# Shaping a nanobody against an SCP2 domain

The target is an SCP2 sterol-binding domain-containing protein from Actinomycetes. Its site is largely helical, with hydrophobic side chains bordered by charged ones.

Target sequence: MEALGRWGTPLLATGRGDDVFQPRWLTLALPALLRGATAEPPVELGIETDGLRMVLRIDEDGPHVFVRPDDQPETLLIAPPDVVVGFAAGTISPDQAATAGELRGDPDVLRAVFDITSRRHP

Starting nanobody: QVKLEESGGGLVQAGGSLRLSCAASGRGISGLQMGWFRQTPGKERELVAAIDWDDGTPHYADSVKGRFTISRDNAKSTVYLQMNSLKPEDTAVYYCAAFDLSTLRQYWGPGTQVTVSS

Predicted structure:
């Protein structure tokens, strides 16, 4: 059984034993997908997936991902892990990510992150 | 397939140190994010430390920052966790883990017990 359903909908009957996806892996995966990306001024985007809230910050030193429960950006993308990864990889557009998940706050922030990602990925 | 095997667990007094090793075999560790999780009975596994596959950037749980150091040796396909200043609350089964970014698949070792006595 896949640990993740397509839109973050696990099969309830199968439970969540050792197969449960650990969303904290994305604190490393997202910077890796965005390697080389920079922004000035800095851009911050909140990301929530499988119950974990993270902050993606892109600045002149590159991408950073933090788990900060107290200090979240106003703009938050809530989406399944595959949508978050696709968005960071530049293969899922801001509109697709917002439709497949939920966007709170300013869509221009989501677009700014995507524009940085798209310039880095063909 | 990747096969992970931990070593270095055991019993240690509070304030002491242990070094865990995780040897990877199979396809190798190229392209995999590697890390350590721990689990106590009745709780979910928690991420302790992880290391980026290409540049070695580490990530730590707040509870272990400044005490634990993750590192890797790509030539040996091995990841290490140096655990210093151990506390009784660090007692757990420690699992080496890997994550394939392209498939979102996780791989786990069988686990090694770390017991910290007061």
């Amino acid at each position: 059984m896949e640990a993740l359903g397509r839109w973050g909908t696990p099969l309830l009957a199968t439970g969540r034993g050792d197969d449960v996806f650990q969303p904290r892996w994305l604190t490393l995966a997202l910077p890796a997908l965005l390697r080389g990306a920079t922004a000035e001024p800095p851009v911050e985007l909140g990301i929530e997936t499988d119950g974990l809230r993270m902050v993606l910050r892109i600045d002149e030193d590159g991408p950073h991902v933090f788990v900060r429960p107290d200090d979240q950006p106003e703009t938050l993308l809530i989406a399944p892990p595959d949508v978050v990864v696709g968005f960071a990889a530049g293969t899922i557009s801001p509109d697709q990510a917002a439709t497949a998940g939920e966007l709170r706050g300013d869509p221009d922030v989501l677009r700014a992150v995507f524009d940085i990602t798209s310039r880095r990925h063909p | 397939q990747v096969k992970l095997e931990e070593s270095g667990g055991g019993l240690v007094q509070a304030g002491g140190s242990l070094r865990l090793s995780c040897a990877a075999s199979g396809r190798g560790i190229s392209g995999l994010q590697m890390g350590w999780f721990r689990q106590t009975p009745g709780k979910e596994r928690e991420l302790v430390a992880a290391i980026d596959w290409d540049d070695g950037t580490p990530h730590y749980a707040d509870s272990v920052k400044g005490r634990f150091t993750i590192s890797r040796d790509n030539a040996k396909s091995t990841v290490y966790l140096q655990m210093n200043s151990l506390k009784p609350e660090d007692t757990a089964v420690y699992y080496c883990a890997a994550f394939d970014l392209s498939t979102l698949r996780q791989y786990w070792g069988p686990g090694t017990q770390v017991t910290v006595s007061s």

Numbering runs sequentially along each chain, not by an antibody scheme. All structures and outcomes here are computed, from comparisons of predicted interfaces, and none is measured. Each variant makes its swaps in the baseline, the best nanobody so far.

At the start, the binder's Gln33, Phe37, Ala97, Phe99 and Gln106 surround the target's Trp25, while three aspartates in the CDR2 loop form salt bridges with the target's Arg35.

## The CDR loops facing the helices

What happens with Ser30 to Arg and Gln33 to Leu in CDR1, plus Phe99 to Leu in CDR3?

Result: Predicted affinity increases, and this becomes the baseline. Binder Leu33 keeps glutamine's packing on the target's Trp25 and Leu28 and adds Ala29, plausibly suiting this nonpolar patch. Leu99 holds the target's Phe21 and Trp25 but gives up Leu26. Position 30 makes no steady contact either way, and binder Asp54 loses its salt bridge. No single swap can take the credit.

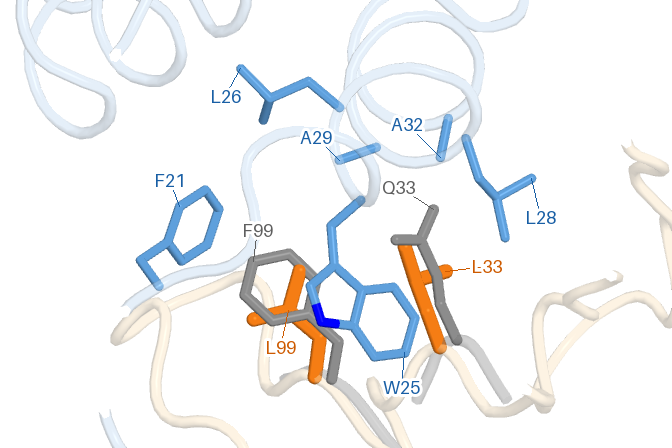
Gln33 to Leu and Phe99 to Leu near the target's Phe21, Trp25, Leu28 and Ala29, with old side chains gray, new ones orange and target residues blue. Throughout, dashed lines are the polar contacts of just the one model drawn; the text counts only contacts that most of the models share.

What does Trp53 to Ile do in CDR2?

Result: The modelled interface improves, and Ile53 joins the baseline. Neither side chain steadily touches the target, and binder Ala50 and Leu104 each lose a contact, so the contacts do not explain the gain.

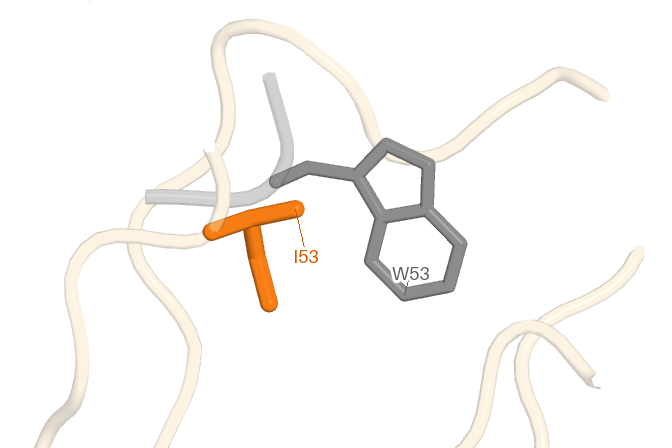
Trp53 to Ile, with no target residue near enough to draw.

How does Leu33 to Gly fare in CDR1?

Result: It is predicted to weaken binding. Leucine rests against the target's Trp25, Leu28 and Ala29, whereas glycine only grazes Trp25 and the pose shifts. Removing the side chain probably leaves this patch uncovered.

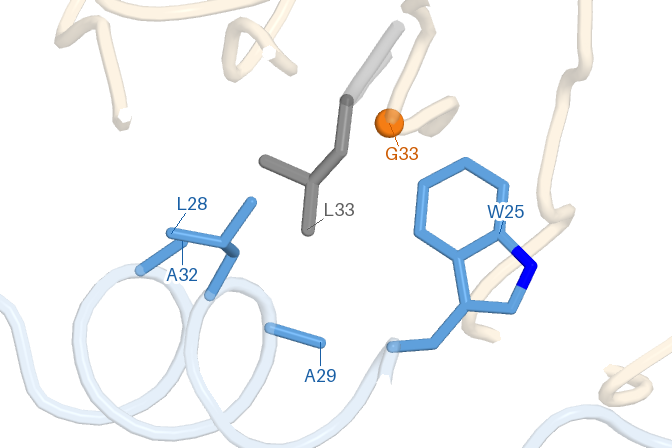
Leu33 to Gly beside the target's Trp25, Leu28 and Ala29.

## CDR3 and its neighbouring loops

What follows from Asp52 to Thr in CDR2, with Leu101 to Lys and Leu104 to Lys in CDR3?

Result: Predicted affinity decreases sharply, and no reliable pose emerges. In the baseline, Asp52 pairs with the target's Arg35, Leu101 contacts its Ala29, and Leu104 lies on its Asp82 and Val85. Lysines may sit poorly on this mostly nonpolar surface, though the effects cannot be separated.

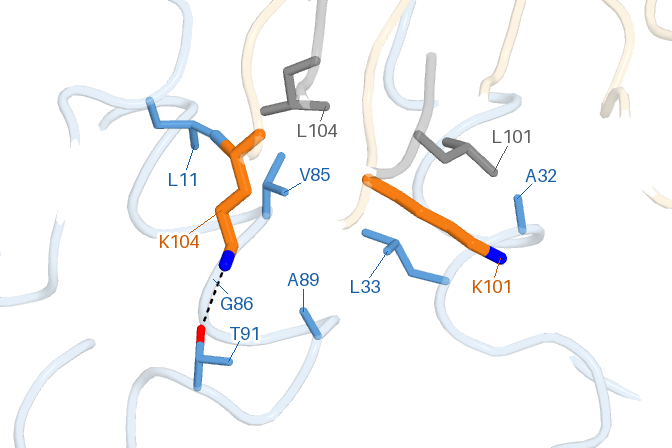
Leu101 to Lys and Leu104 to Lys near the target's Ala32, Leu33, Val85 and Gly86.

And Gly31 to Ile and Leu33 to Gln in CDR1, with Gln106 to Asp in CDR3?

Result: The modelled interface deteriorates badly, leaving the binder's placement uncertain. Gly31 has no steady contact to lose. Baseline Gln106, however, packs against the target's Phe21 and Trp25 and hydrogen-bonds to Trp25 and the backbone of Val20 and Gln22. Shorter, charged aspartate may be unable to do this, and losing Leu33 could add to the cost.

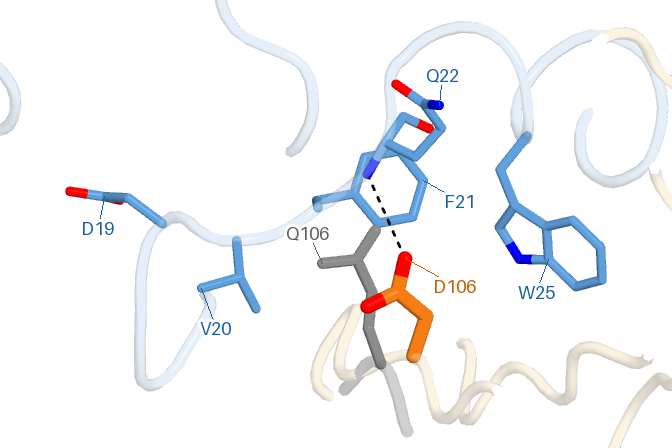
Gln106 to Asp among the target's Val20, Phe21, Gln22 and Trp25.

What about Thr57 to Asp in CDR2, with Ala98 to Pro and Leu104 to Ile in CDR3?

Result: Binding is predicted to weaken greatly. The binder adopts a different pose, where Asp57 lies against the target's Arg35 while threonine only brushed its Leu28. Position 98 loses a faint touch on Trp25, and position 104 leaves the target's Asp82 and Val85. Proline's rigid backbone may reshape CDR3, but it is not tested alone.

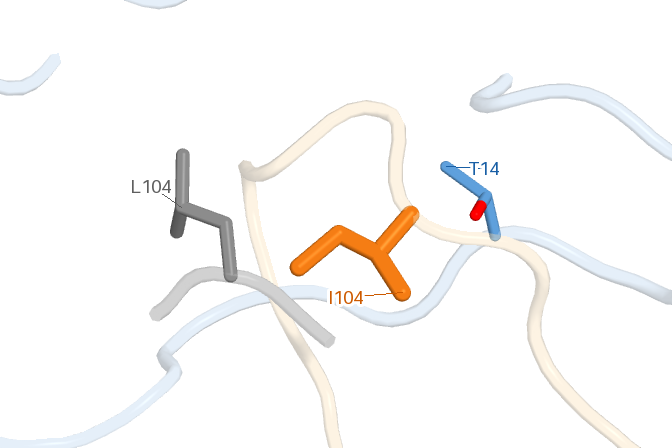
Leu104 to Ile near the target's Thr14, with the old binder laid onto the new pose.

What does Gln106 to Glu do by itself?

Result: Predicted affinity decreases steeply. Glutamate keeps most of glutamine's contacts but loses the hydrogen bond to the target's Val20 backbone. The pose shifts, parting binder Phe37 from the target's Gln22 and Leu99 from its Phe21. The two side chains are similar in shape, so the likely cost is a partly buried charge that cannot donate hydrogen bonds.

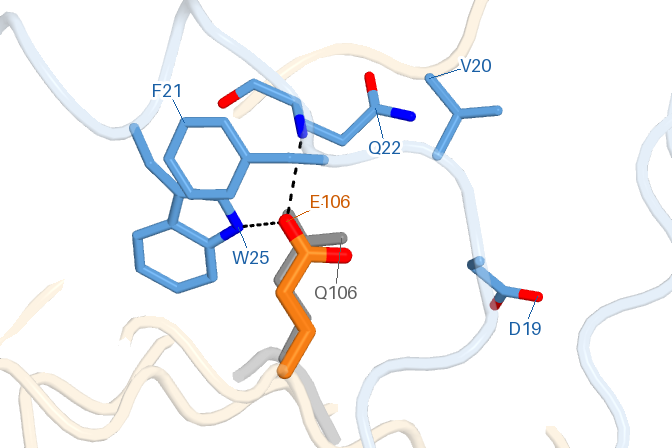
Gln106 to Glu near the target's Val20, Phe21, Gln22 and Trp25, with the old binder laid onto the new pose.

How does Leu99 to Ile fare?

Result: The modelled interface deteriorates. Both isomers lie against the target's Phe21 and Trp25, yet the pose moves. The contacts give no clear reason, although isoleucine's branch near the backbone may fit less comfortably.

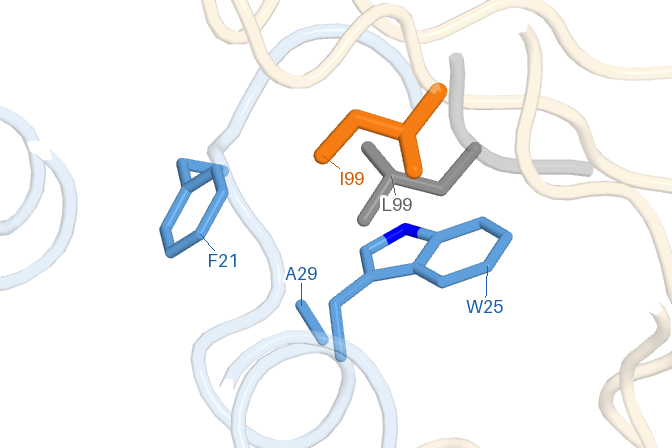
Leu99 to Ile beside the target's Phe21, Trp25 and Ala29.

And Leu99 to Lys?

Result: This swap is predicted to weaken binding severely, with no dependable pose. Leucine sits against the target's Phe21 and Trp25, and burying a charged amine there probably costs too much lost hydration.

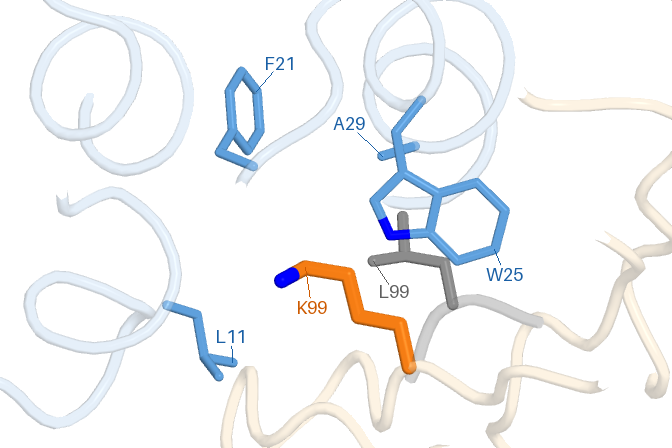
Leu99 to Lys near the target's Phe21, Trp25 and Ala29.

What comes of Leu33 to Arg, Asp52 to Asn and Gln106 to Leu, one in each CDR?

Result: Predicted affinity decreases greatly, and the model cannot settle on a placement. The swaps put a charge where leucine covered the target's Trp25, Leu28 and Ala29, neutralize a partner of its Arg35, and remove the hydrogen-bonding amide at binder position 106. Any of these could contribute.

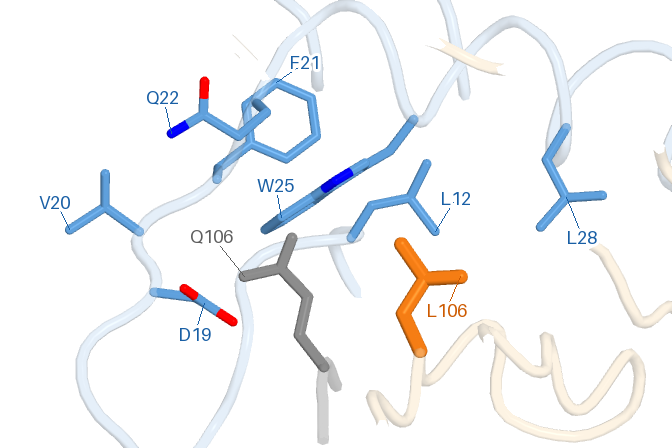
Gln106 to Leu among the target's Val20, Phe21, Gln22 and Trp25.

What happens with Gln106 to Trp?

Result: The modelled interface deteriorates markedly. Tryptophan packs against the target's Gln22 and Trp25 but makes none of glutamine's hydrogen bonds. In the shifted pose, binder Ala50 and Leu101 find new contacts, while Leu99 leaves the target's Phe21 and Leu104 leaves its Asp82. Bulk appears to be a poor substitute for the amide.

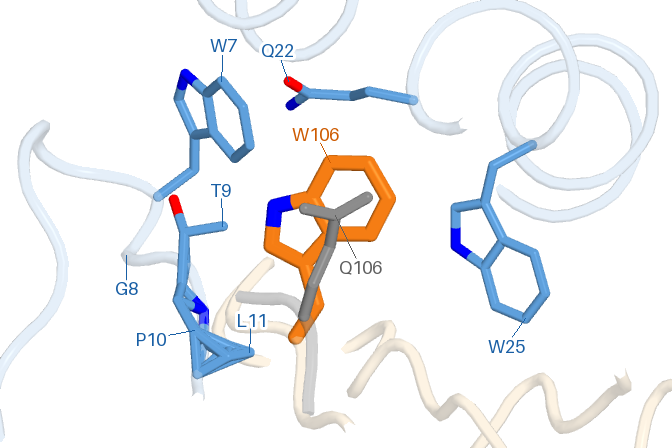
Gln106 to Trp near the target's Gln22 and Trp25, with the old binder laid onto the new pose.

## CDR2, CDR1 and the adjoining surface

What does Ile51 to Val do in CDR2?

Result: Predicted affinity is essentially unchanged, and the baseline keeps Ile51. Both side chains only skim the target's Leu28, so one methyl group probably matters little.

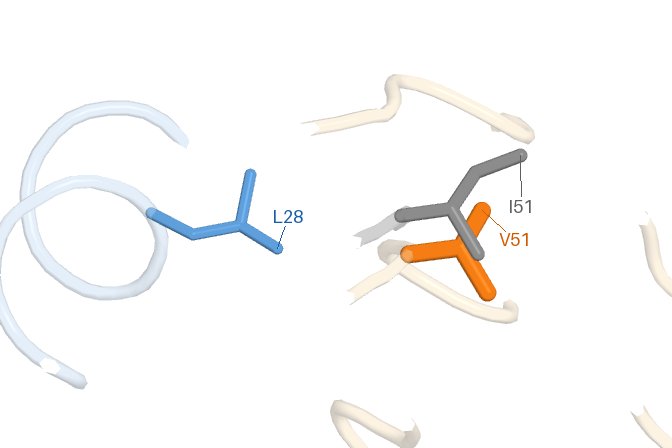
Ile51 to Val near the target's Leu28.

What about Ile29 to Leu and Gly31 to Ile in CDR1, with Asp52 to Val in CDR2?

Result: The combination is predicted to strengthen binding and becomes the baseline. Position 52 trades its salt bridge with the target's Arg35 for packing on Ala32, while positions 29 and 31 still make no steady contact. As the pose shifts, binder Leu32 gains the target's Ala29 and Leu33, binder Leu47 moves from Arg24 to Trp25, and Leu99 loosens from Phe21 and Trp25. New nonpolar packing may outweigh the lost bridge, but the credit belongs to the set.

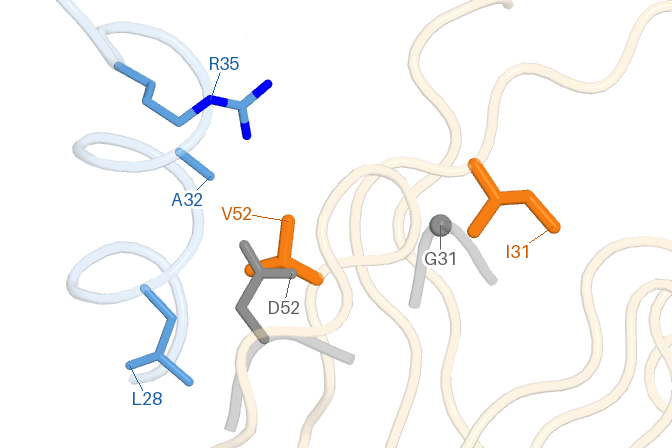
Asp52 to Val and Gly31 to Ile near the target's Leu28, Ala32 and Arg35.

How do Leu29 to Ile, Arg30 to Ser and Leu33 to Gln fare together in CDR1?

Result: Predicted affinity decreases substantially. Positions 29 and 30 still have no steady partner. Gln33 keeps leucine's three target neighbours and adds a hydrogen bond to the Trp25 backbone. However, the pose shifts, and binder Leu32, Leu47 and Leu104 each lose a contact as others form. The amide may not repay the cost of its burial, though it is not isolated here.

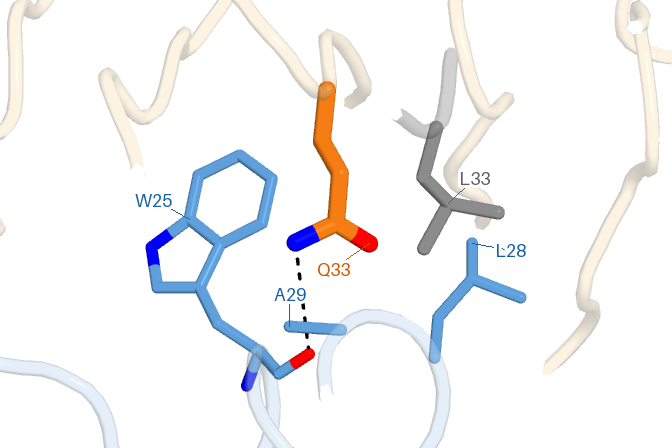
Leu33 to Gln beside the target's Trp25, Leu28 and Ala29.

What if Leu33 to Gln comes with Leu104 to Ile and Gln106 to Glu?

Result: The modelled interface deteriorates considerably. Gln33 adds hydrogen bonds to the target's backbone at Trp25 and Ala29, and position 104 keeps the target's Asp82 while exchanging Gly86 for Val85. Glu106 stays packed but loses the hydrogen bonds to the target's Gln22 and Trp25. Its earlier showing alone makes it a likely contributor.

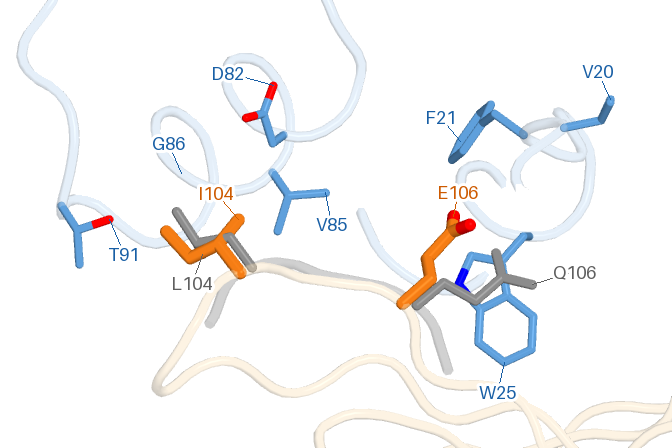
Gln106 to Glu and Leu104 to Ile near the target's Phe21, Trp25, Asp82 and Val85.

## Around the target's Trp25

What does Leu99 to Phe do in this baseline?

Result: Binding is predicted to weaken sharply. Leucine now only brushes its neighbours, whereas phenylalanine presses on the target's Phe21, Trp25 and Val85. The pose shifts, and despite gains elsewhere, binder Leu104 loses the target's Asp82 and Gly86. The larger ring may fill this spot at the expense of the surrounding fit.

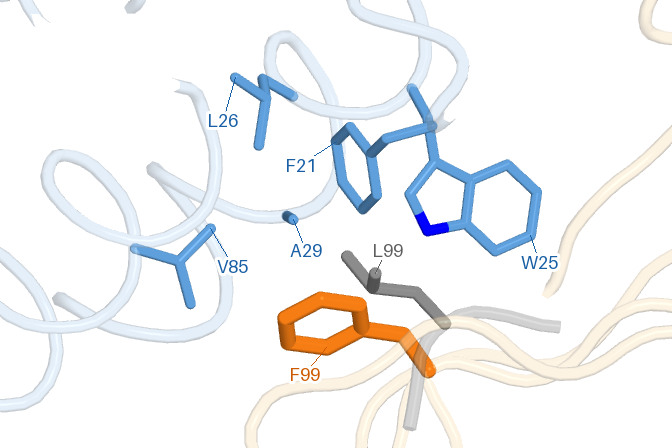
Leu99 to Phe among the target's Phe21, Trp25 and Val85.

And Gly35 to Asn, at the end of CDR1?

Result: Predicted affinity decreases drastically, with no trustworthy pose. Glycine lies just within reach of the target's Trp25, so an added side chain probably takes room that the ring needs.

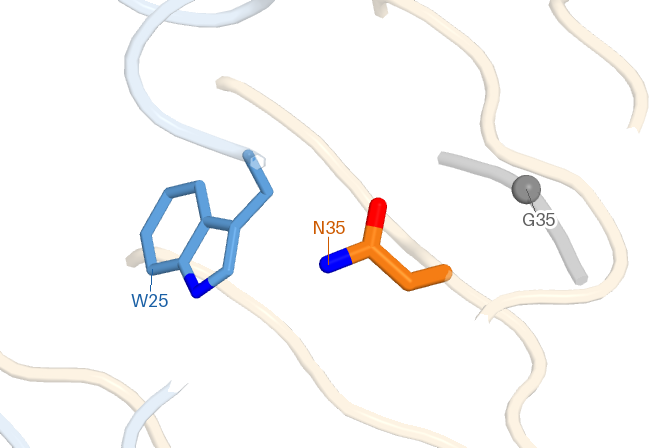
Gly35 to Asn next to the target's Trp25.

What comes of Asp54 to His in CDR2, with Ala97 to Met and Leu101 to Ile in CDR3?

Result: The modelled interface deteriorates severely, and no convincing placement is found. In the baseline, Asp54 grazes the target's Arg35, Ala97 sits against its Trp25, and Leu101 meets its Leu33. Methionine may crowd Trp25, but the other swaps could share the blame.

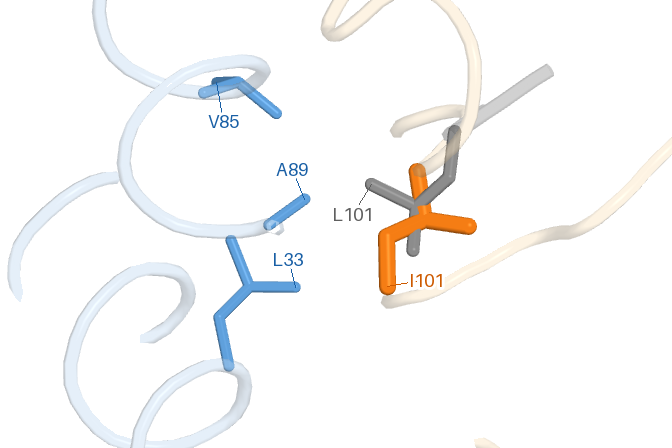
Leu101 to Ile near the target's Leu33, Val85 and Ala89, with the variant laid onto the earlier design's pose.

## What the target wants

The best design carries Ile29 to Leu, Ser30 to Arg, Gly31 to Ile, Gln33 to Leu, Asp52 to Val, Trp53 to Ile and Phe99 to Leu. Its predicted affinity is far higher than the start's, with moderate confidence in the modelled interface.

Final nanobody: QVKLEESGGGLVQAGGSLRLSCAASGRGLRILLMGWFRQTPGKERELVAAIVIDDGTPHYADSVKGRFTISRDNAKSTVYLQMNSLKPEDTAVYYCAALDLSTLRQYWGPGTQVTVSS

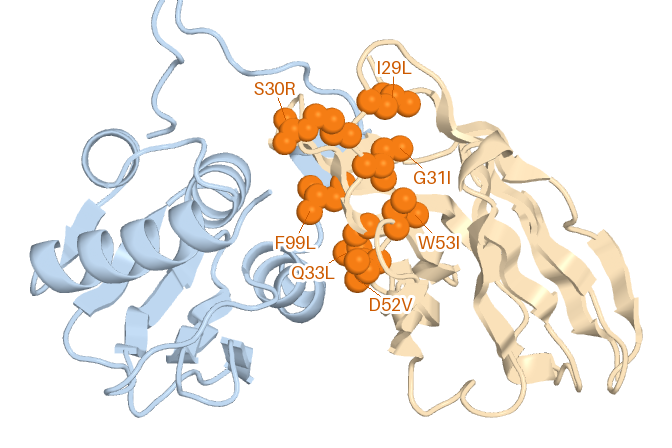
The final complex, target pale blue and binder pale orange, with side chains changed from the start as orange spheres.

The predictions favor a nonpolar cradle for the target's Trp25, built from binder Leu33, Phe37, Leu47 and Ala97, with Gly35 leaving room. They favor a neutral, hydrogen-bonding glutamine at 106 and leucine at 99. Binder Leu32, Val52, Leu101 and Leu104 extend the packing along the helices, while Asp55 and Arg105 form salt bridges with the target's Arg35 and Asp18, though none of these is tested alone.

The predictions argue against charge or aromatic bulk at binder positions 99 and 106, stripping the side chain from 33, and adding asparagine at 35. An extra contact is little help when the surrounding fit suffers.